# Designing a nanobody against cysteine-rich CPCC

The target is the bacterial cysteine-rich CPCC protein.

Target sequence: MIKDRIACPCCGFLTLESYGHFDLCEVCFWEDDLLQRVQPDYGGGANVPCLNEARENFRAFGACEREALECVRPPIPEEKGFA

Starting nanobody, numbered sequentially: QVQLVESGGGSVQAGGSLRLSCAASGNIDSINIMGWFRQAPGKEREGVAALLTSSGRTYYADSVKGRFTVSLDNAKNTVYLQMNSLKPEDTALYYCAAKGRGGRGDSGIYSGFNYWGQGTQVTVSA

A model of the two together, with the target as the first chain:
Amino acid sequence: MIKDRIACPCCGFLTLESYGHFDLCEVCFWEDDLLQRVQPDYGGGANVPCLNEARENFRAFGACEREALECVRPPIPEEKGFA
Amino acid sequence: QVQLVESGGGSVQAGGSLRLSCAASGNIDSINIMGWFRQAPGKEREGVAALLTSSGRTYYADSVKGRFTVSLDNAKNTVYLQMNSLKPEDTALYYCAAKGRGGRGDSGIYSGFNYWGQGTQVTVSA
């Protein structure tokens, strides 16, 4: 259930089951790479951008990178948190 | 290491249907995305359909939307491509492919696939 989900490091919506297992966030298309999460300027991981860049990208155009724009979706209410 | 084996290809008249199967084995827990690709003679290989293993969400190329359906049977570790209303333009070698978790450098739905089947031929006659 979504209430047991945790926040994506890139977009902040509750889309991940756990950290550090490369879970894919469907809202922004970020893959949760532990190294990129703990070193947010590291660009050599599962994602082409580093986490800081991906966060800026999401704020600017709604995806972790431009190549993911056609793959993302809006968050659902459960992913925004009910509180 | 993941092995993929396709089946179900063949010849059919335009308007007909075929169902492709792709049995996955090995370290399948490492797979994020299952996909189907095709390559017609003289053309580049193109993505046809993809499925996220975590949620089951599906993606389709515009040329096949409404006609093709990708699905996953988790109990059998088998992905299917149901192809309806087939056209001669669908004639191609169809590949099953998988994208492993932690693969470097891609977030697009049809990029970064590391595991490939050998392909199964689909031929659609007018």

All structures and binding changes here are a computer model's predictions, not measurements.

## Around the target's E31 and L24

The first design makes N32Q in the nanobody's CDR1, where asparagine hydrogen-bonds to the target's E31. The predicted effect is negative. The variant has no reliable modelled pose, so the cause is uncertain, and the starting nanobody remains the parent sequence, the best so far.

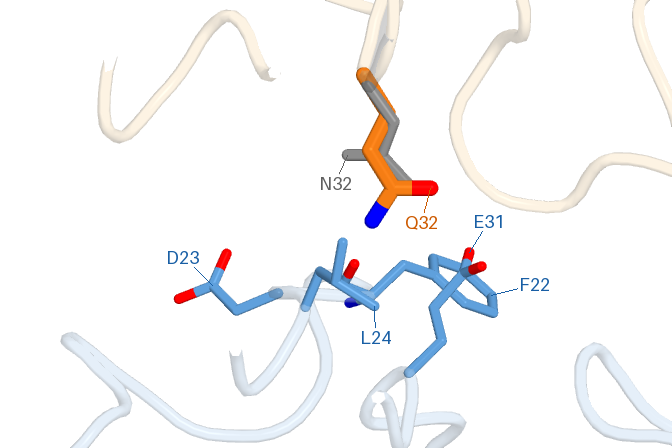
N32Q overlaid on the earlier pose near F22 and E31, with the old side chain gray, the new one orange and target residues blue. Here and below, any dashes link polar atoms that lie close in one sampled model; the description keeps to bonds found in a majority of the models.

D106R replaces a CDR3 aspartate that only grazes the target's A46, V48 and E65. The predicted effect is positive, and the mutation is kept. R106 forms a salt bridge with E31, rests against F29, and hydrogen-bonds to N47 and the backbones of F29, A46 and V48. The binder's K99 also pairs with E31. Positive charge probably suits this acidic patch better.

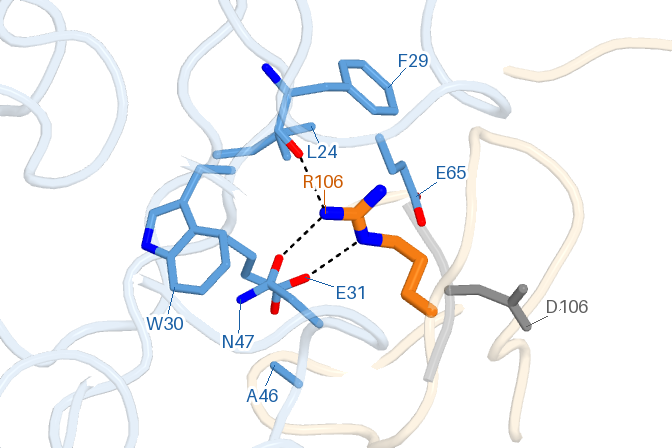
D106R near the target's F29, E31, A46 and N47.

In CDR2, L52N changes a leucine lying against the target's L24 and E26. The predicted effect is strongly negative. No trustworthy pose emerges, but a polar amide is plausibly a poor substitute for nonpolar packing.

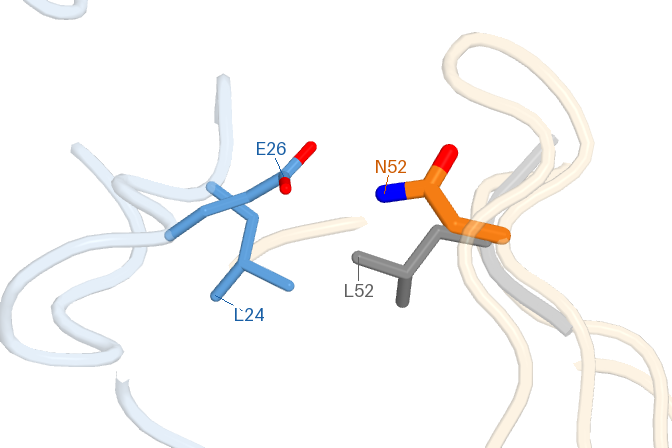
L52N overlaid on the earlier pose beside the target's L24 and E26.

N32Q returns, now alongside R106, with N32 still bonded to the target's E31. This time the predicted effect is positive, and Q32 joins the parent sequence. The longer amide reaches the backbone of the target's F22. Perhaps giving up E31 is affordable once K99 and R106 engage it: a mutation's value depends on its background.

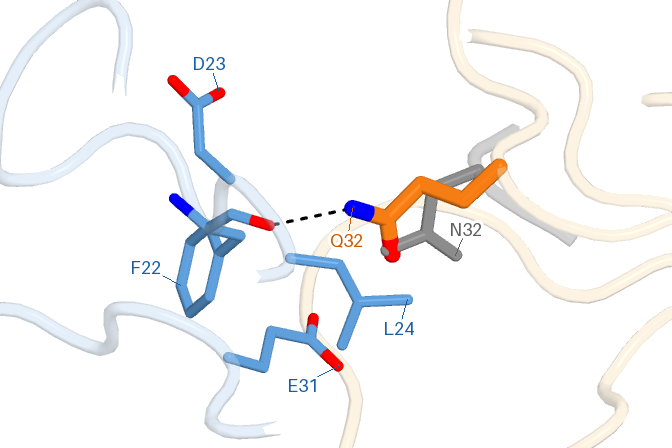
N32Q with the target's F22, D23, L24 and E31.

R106I swaps the arginine holding the target's F29, E31 and A46–V48 loop for isoleucine. The predicted effect is negative, so arginine stays. I106 hardly reaches the target, and the binder's G105 and G108 lose backbone hydrogen bonds too. A short nonpolar side chain apparently cannot replace arginine's reach and charge.

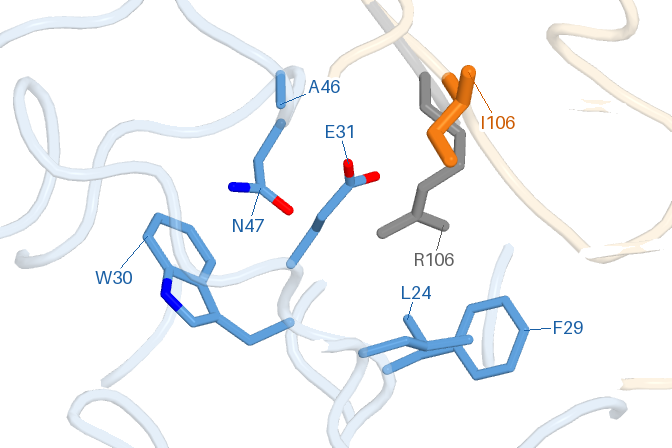
R106I beside the target's F29, E31 and N47.

## The target's G45 loop and E26, and the binder's CDR1

R104H alters a CDR3 arginine that skims the target's G44, G45 and A46. The predicted effect is neutral, and the parent sequence stands. Histidine settles against G45, a contact that seems to add little.

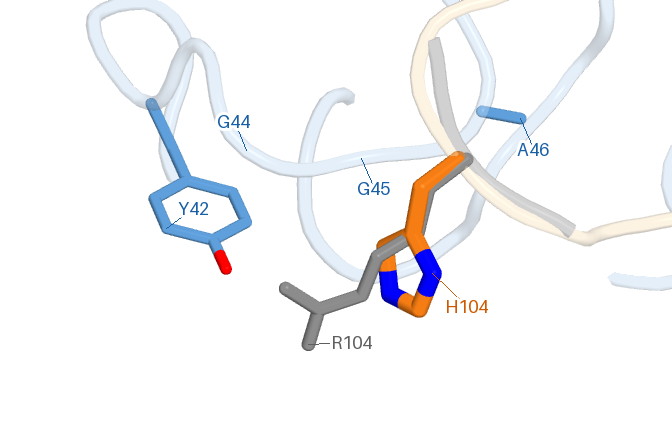
R104H next to the target's G44, G45 and A46.

S55I removes the CDR2 hydroxyl that hydrogen-bonds to the target's E26. A large negative effect is predicted. Isoleucine still touches E26, but probably crowds the carboxylate while denying it a polar partner.

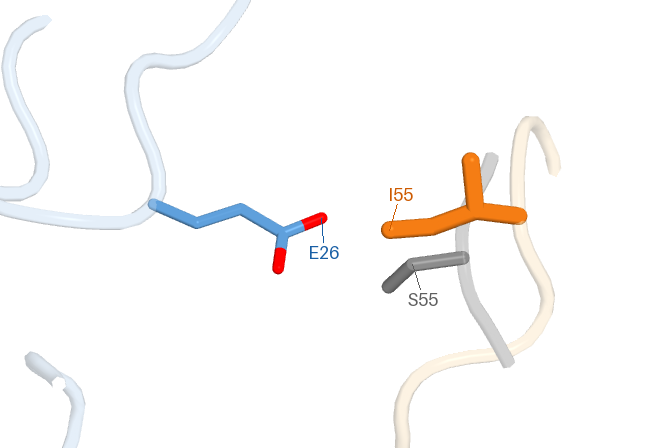
S55I facing the target's E26.

I28T changes a CDR1 residue with no lasting target contact. Predicted binding is essentially unchanged, and the mutation is dropped. Threonine also stays clear of the target, which likely explains the indifference.

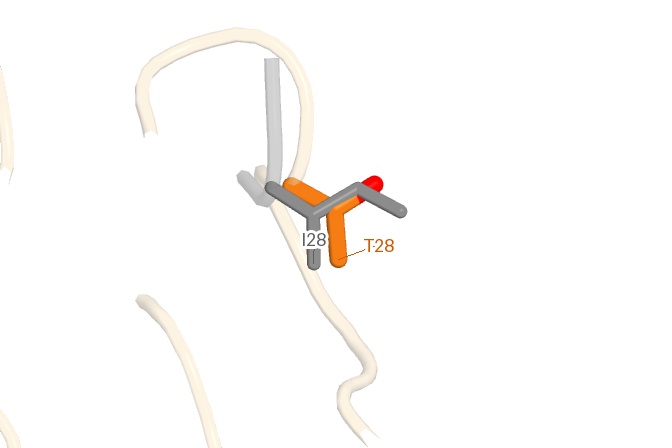
I28T, with no target residue close enough to draw.

S54I replaces a CDR2 serine that just brushes the target's E26. The predicted effect is negligible, so serine remains. Isoleucine finds no stable contact, suggesting that nonpolar bulk has little to grip here.

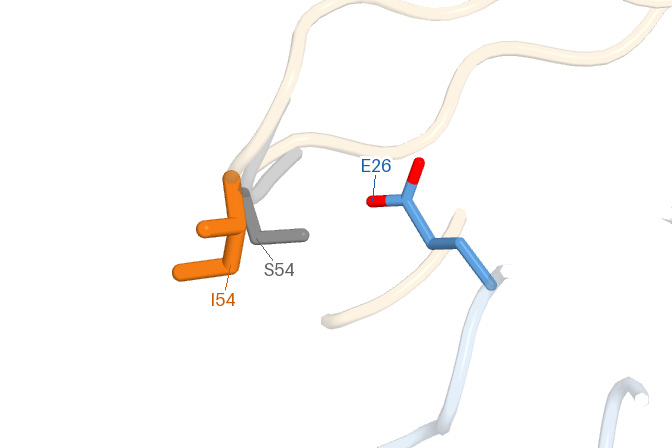
S54I near the target's E26.

## Charged surfaces facing CDR2 and CDR3

The binder's R57 hydrogen-bonds to the backbone of the target's C71 and lies against R73, despite their like charges. For R57Y, the predicted effect is strongly negative. Tyrosine keeps the R73 packing but loses the hydrogen bond, which seems to matter more than relieving the repulsion.

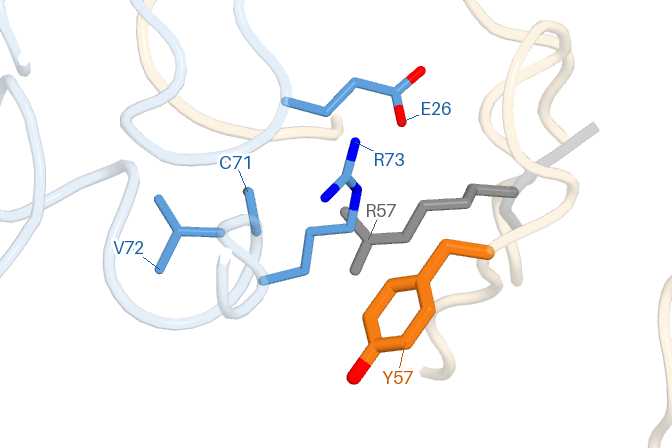
R57Y beside the target's C71, V72 and R73.

S54R puts arginine in place of the serine at the fringe of the target's E26. Here the predicted effect is positive, giving a new parent sequence. R54 packs against the target's E17 and forms a salt bridge with it, although the like-charged R5 is close. Length and charge likely give it access to partners that serine and isoleucine miss.

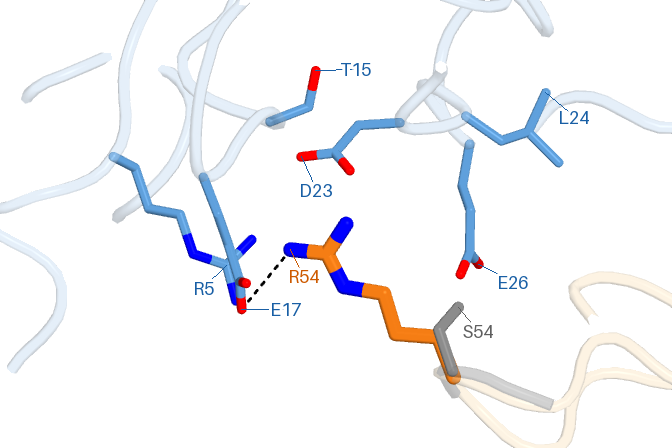
S54R among the target's R5, E17, D23 and E26.

In CDR3, S107 touches the target's V48 and hydrogen-bonds to E65. S107G has a negative predicted effect. Glycine bonds to E65 through its backbone, but the V48 packing goes, as does the backbone bond between the binder's G105 and the target's G45. Extra flexibility may loosen the loop.

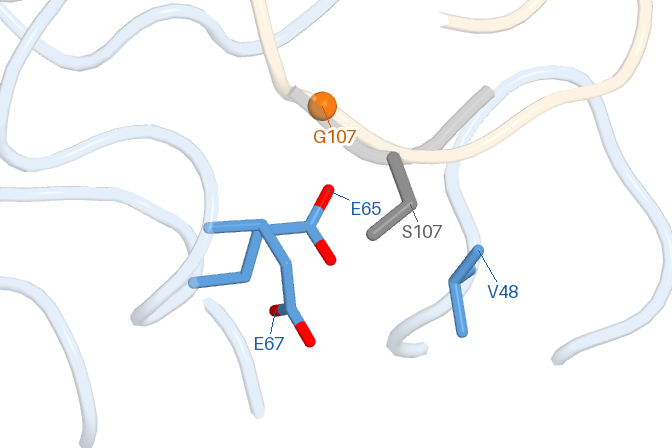
S107G with the target's V48, E65 and E67.

R54E reverses the charge of the residue paired with the target's E17. The predicted effect is negative. Glutamate gains a salt bridge to the target's R5 but sits near E17, suggesting that the acidic neighbors outweigh R5.

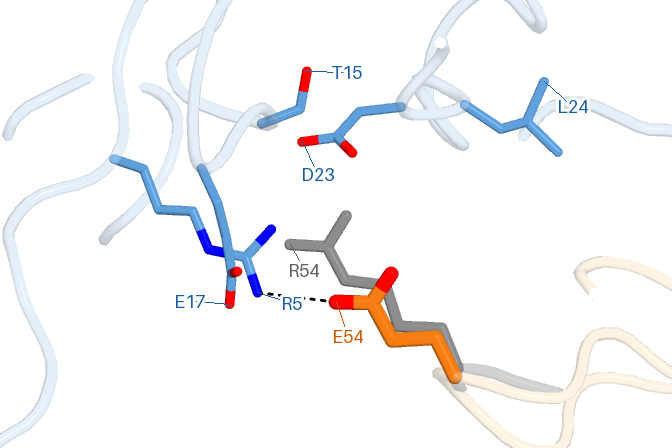
R54E near the target's R5, E17 and D23.

In the current parent sequence, R104 rests on the target's G45 and hydrogen-bonds to the G44 backbone. R104L makes no appreciable predicted difference and is set aside. Leucine keeps only the G45 packing, so the hydrogen bond appears dispensable.

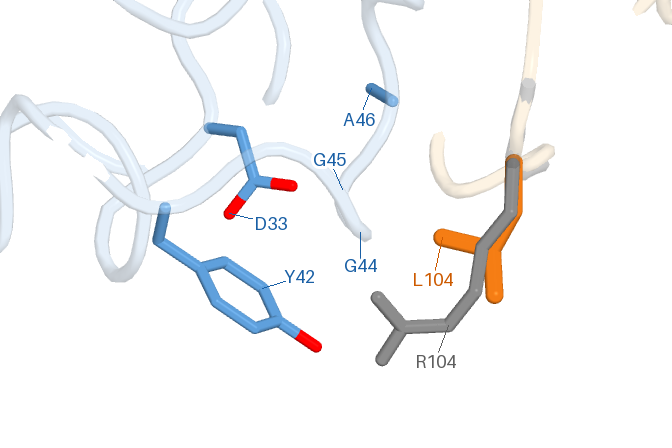
R104L beside the target's G44, G45 and A46.

R54F trades the arginine bridging to the target's E17 for an aromatic ring. The predicted effect is negative, and R54 stays. Phenylalanine merely grazes E26, so size without polar partners seems insufficient.

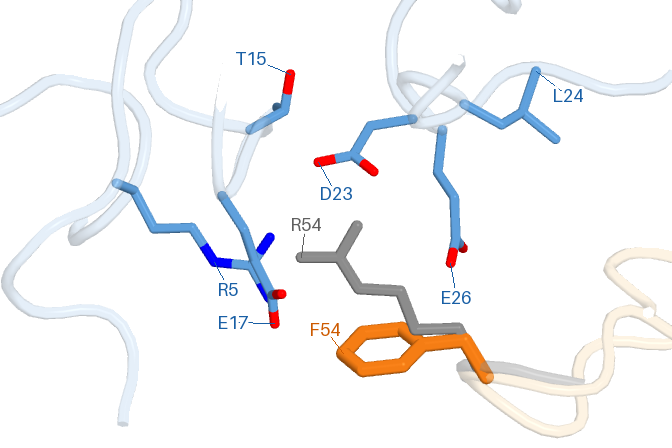
R54F near the target's R5, E17 and E26.

## CDR3 against the target's loops and E67 helix

G105T adds a side chain where the binder's glycine makes backbone hydrogen bonds with the target's G45 and A46. The predicted effect is positive, and T105 is carried forward. Threonine hydrogen-bonds to the G45 backbone and packs against N47 and V48, while the binder's Y59 gains contact with F29. The added packing may outweigh R106's lost bonds to N47 and V48.

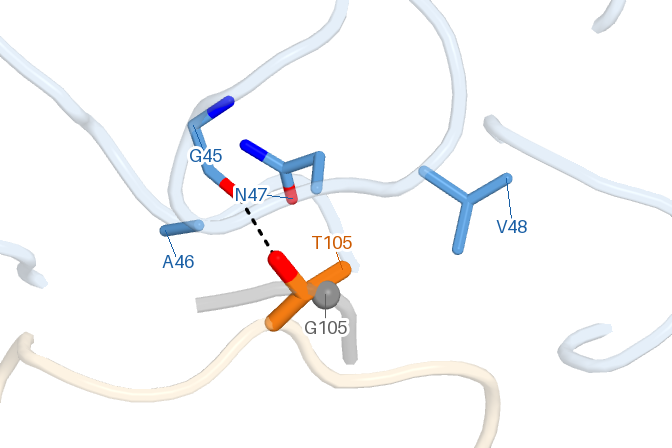
G105T along the target's G45, A46, N47 and V48.

G108L replaces another glycine, whose backbone hydrogen-bonds to the target's E65. The predicted effect is negative, and large. Leucine meets the target's E67, but the E65 bond disappears, and the binder's L52, Y59 and R101 lose packing on L24, F29 and F22 respectively. Such scattered losses suggest that the bulk shifts the whole nanobody.

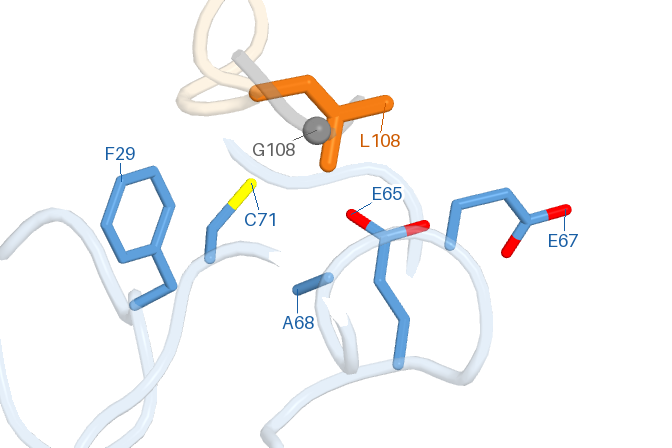
G108L near the target's F29, E65, E67 and C71.

K99R and R104P arrive together, changing a lysine salt-bridged to the target's E31 and an arginine that now only skims A46. Their combined predicted effect is positive, and both are kept. R99 retains the bridge, P104 remains peripheral, and the binder's R54 loses its bridges to E17 and D23. These contacts do not explain the gain, and neither mutation can be credited alone.

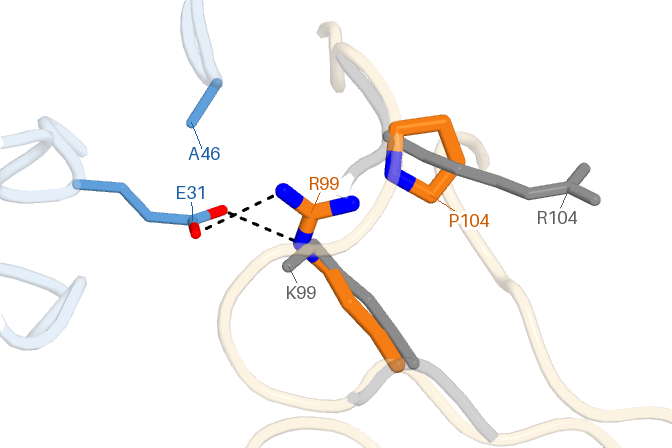
K99R and R104P with the target's E31 and A46.

## The whole interface

That design is the best overall, carrying N32Q, S54R, K99R, R104P, G105T and D106R. Its predicted binding is far better than the starting nanobody's, and its modelled interface is confident.

Final sequence: QVQLVESGGGSVQAGGSLRLSCAASGNIDSIQIMGWFRQAPGKEREGVAALLTRSGRTYYADSVKGRFTVSLDNAKNTVYLQMNSLKPEDTALYYCAARGRGGPTRSGIYSGFNYWGQGTQVTVSA

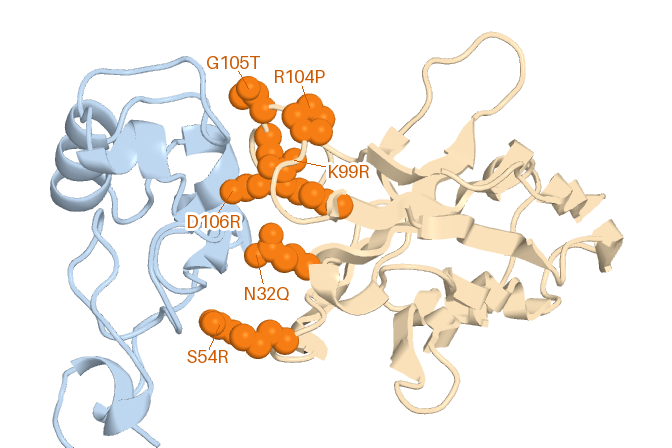
The final complex, with the target pale blue, the binder pale orange and side chains that differ from the start as orange spheres.

## What this target wants

The predictions favor positive charge around the target's acidic strand residues. The binder's R99 and R106 pair with E31, and R101 pairs with D23, though 101 was never varied. With R106 present, glutamine is preferred at 32, where it reaches the F22 backbone.

In CDR2, they favor nonpolar leucine at 52 against the target's L24, a small hydrogen-bond donor at 55 for E26, and arginine at 57 to reach the backbone around C71 and V72. Arginine also does best at 54, although it ends up bonded to the target's T15 backbone, so the E17 salt bridge may not be essential. The binder's Y59 and I109, both untested, cover F29 and C71.

Along CDR3, the predictions favor compact residues: threonine at 105 against the target's G45 and V48, then serine at 107 and glycine at 108 for E65. Binder positions 28 and 104 appear tolerant.

The largest predicted penalties come from a polar residue at 52, nonpolar bulk at 55 or 108, and tyrosine at 57. Glutamate or phenylalanine at 54, isoleucine at 106 and glycine at 107 are also best avoided.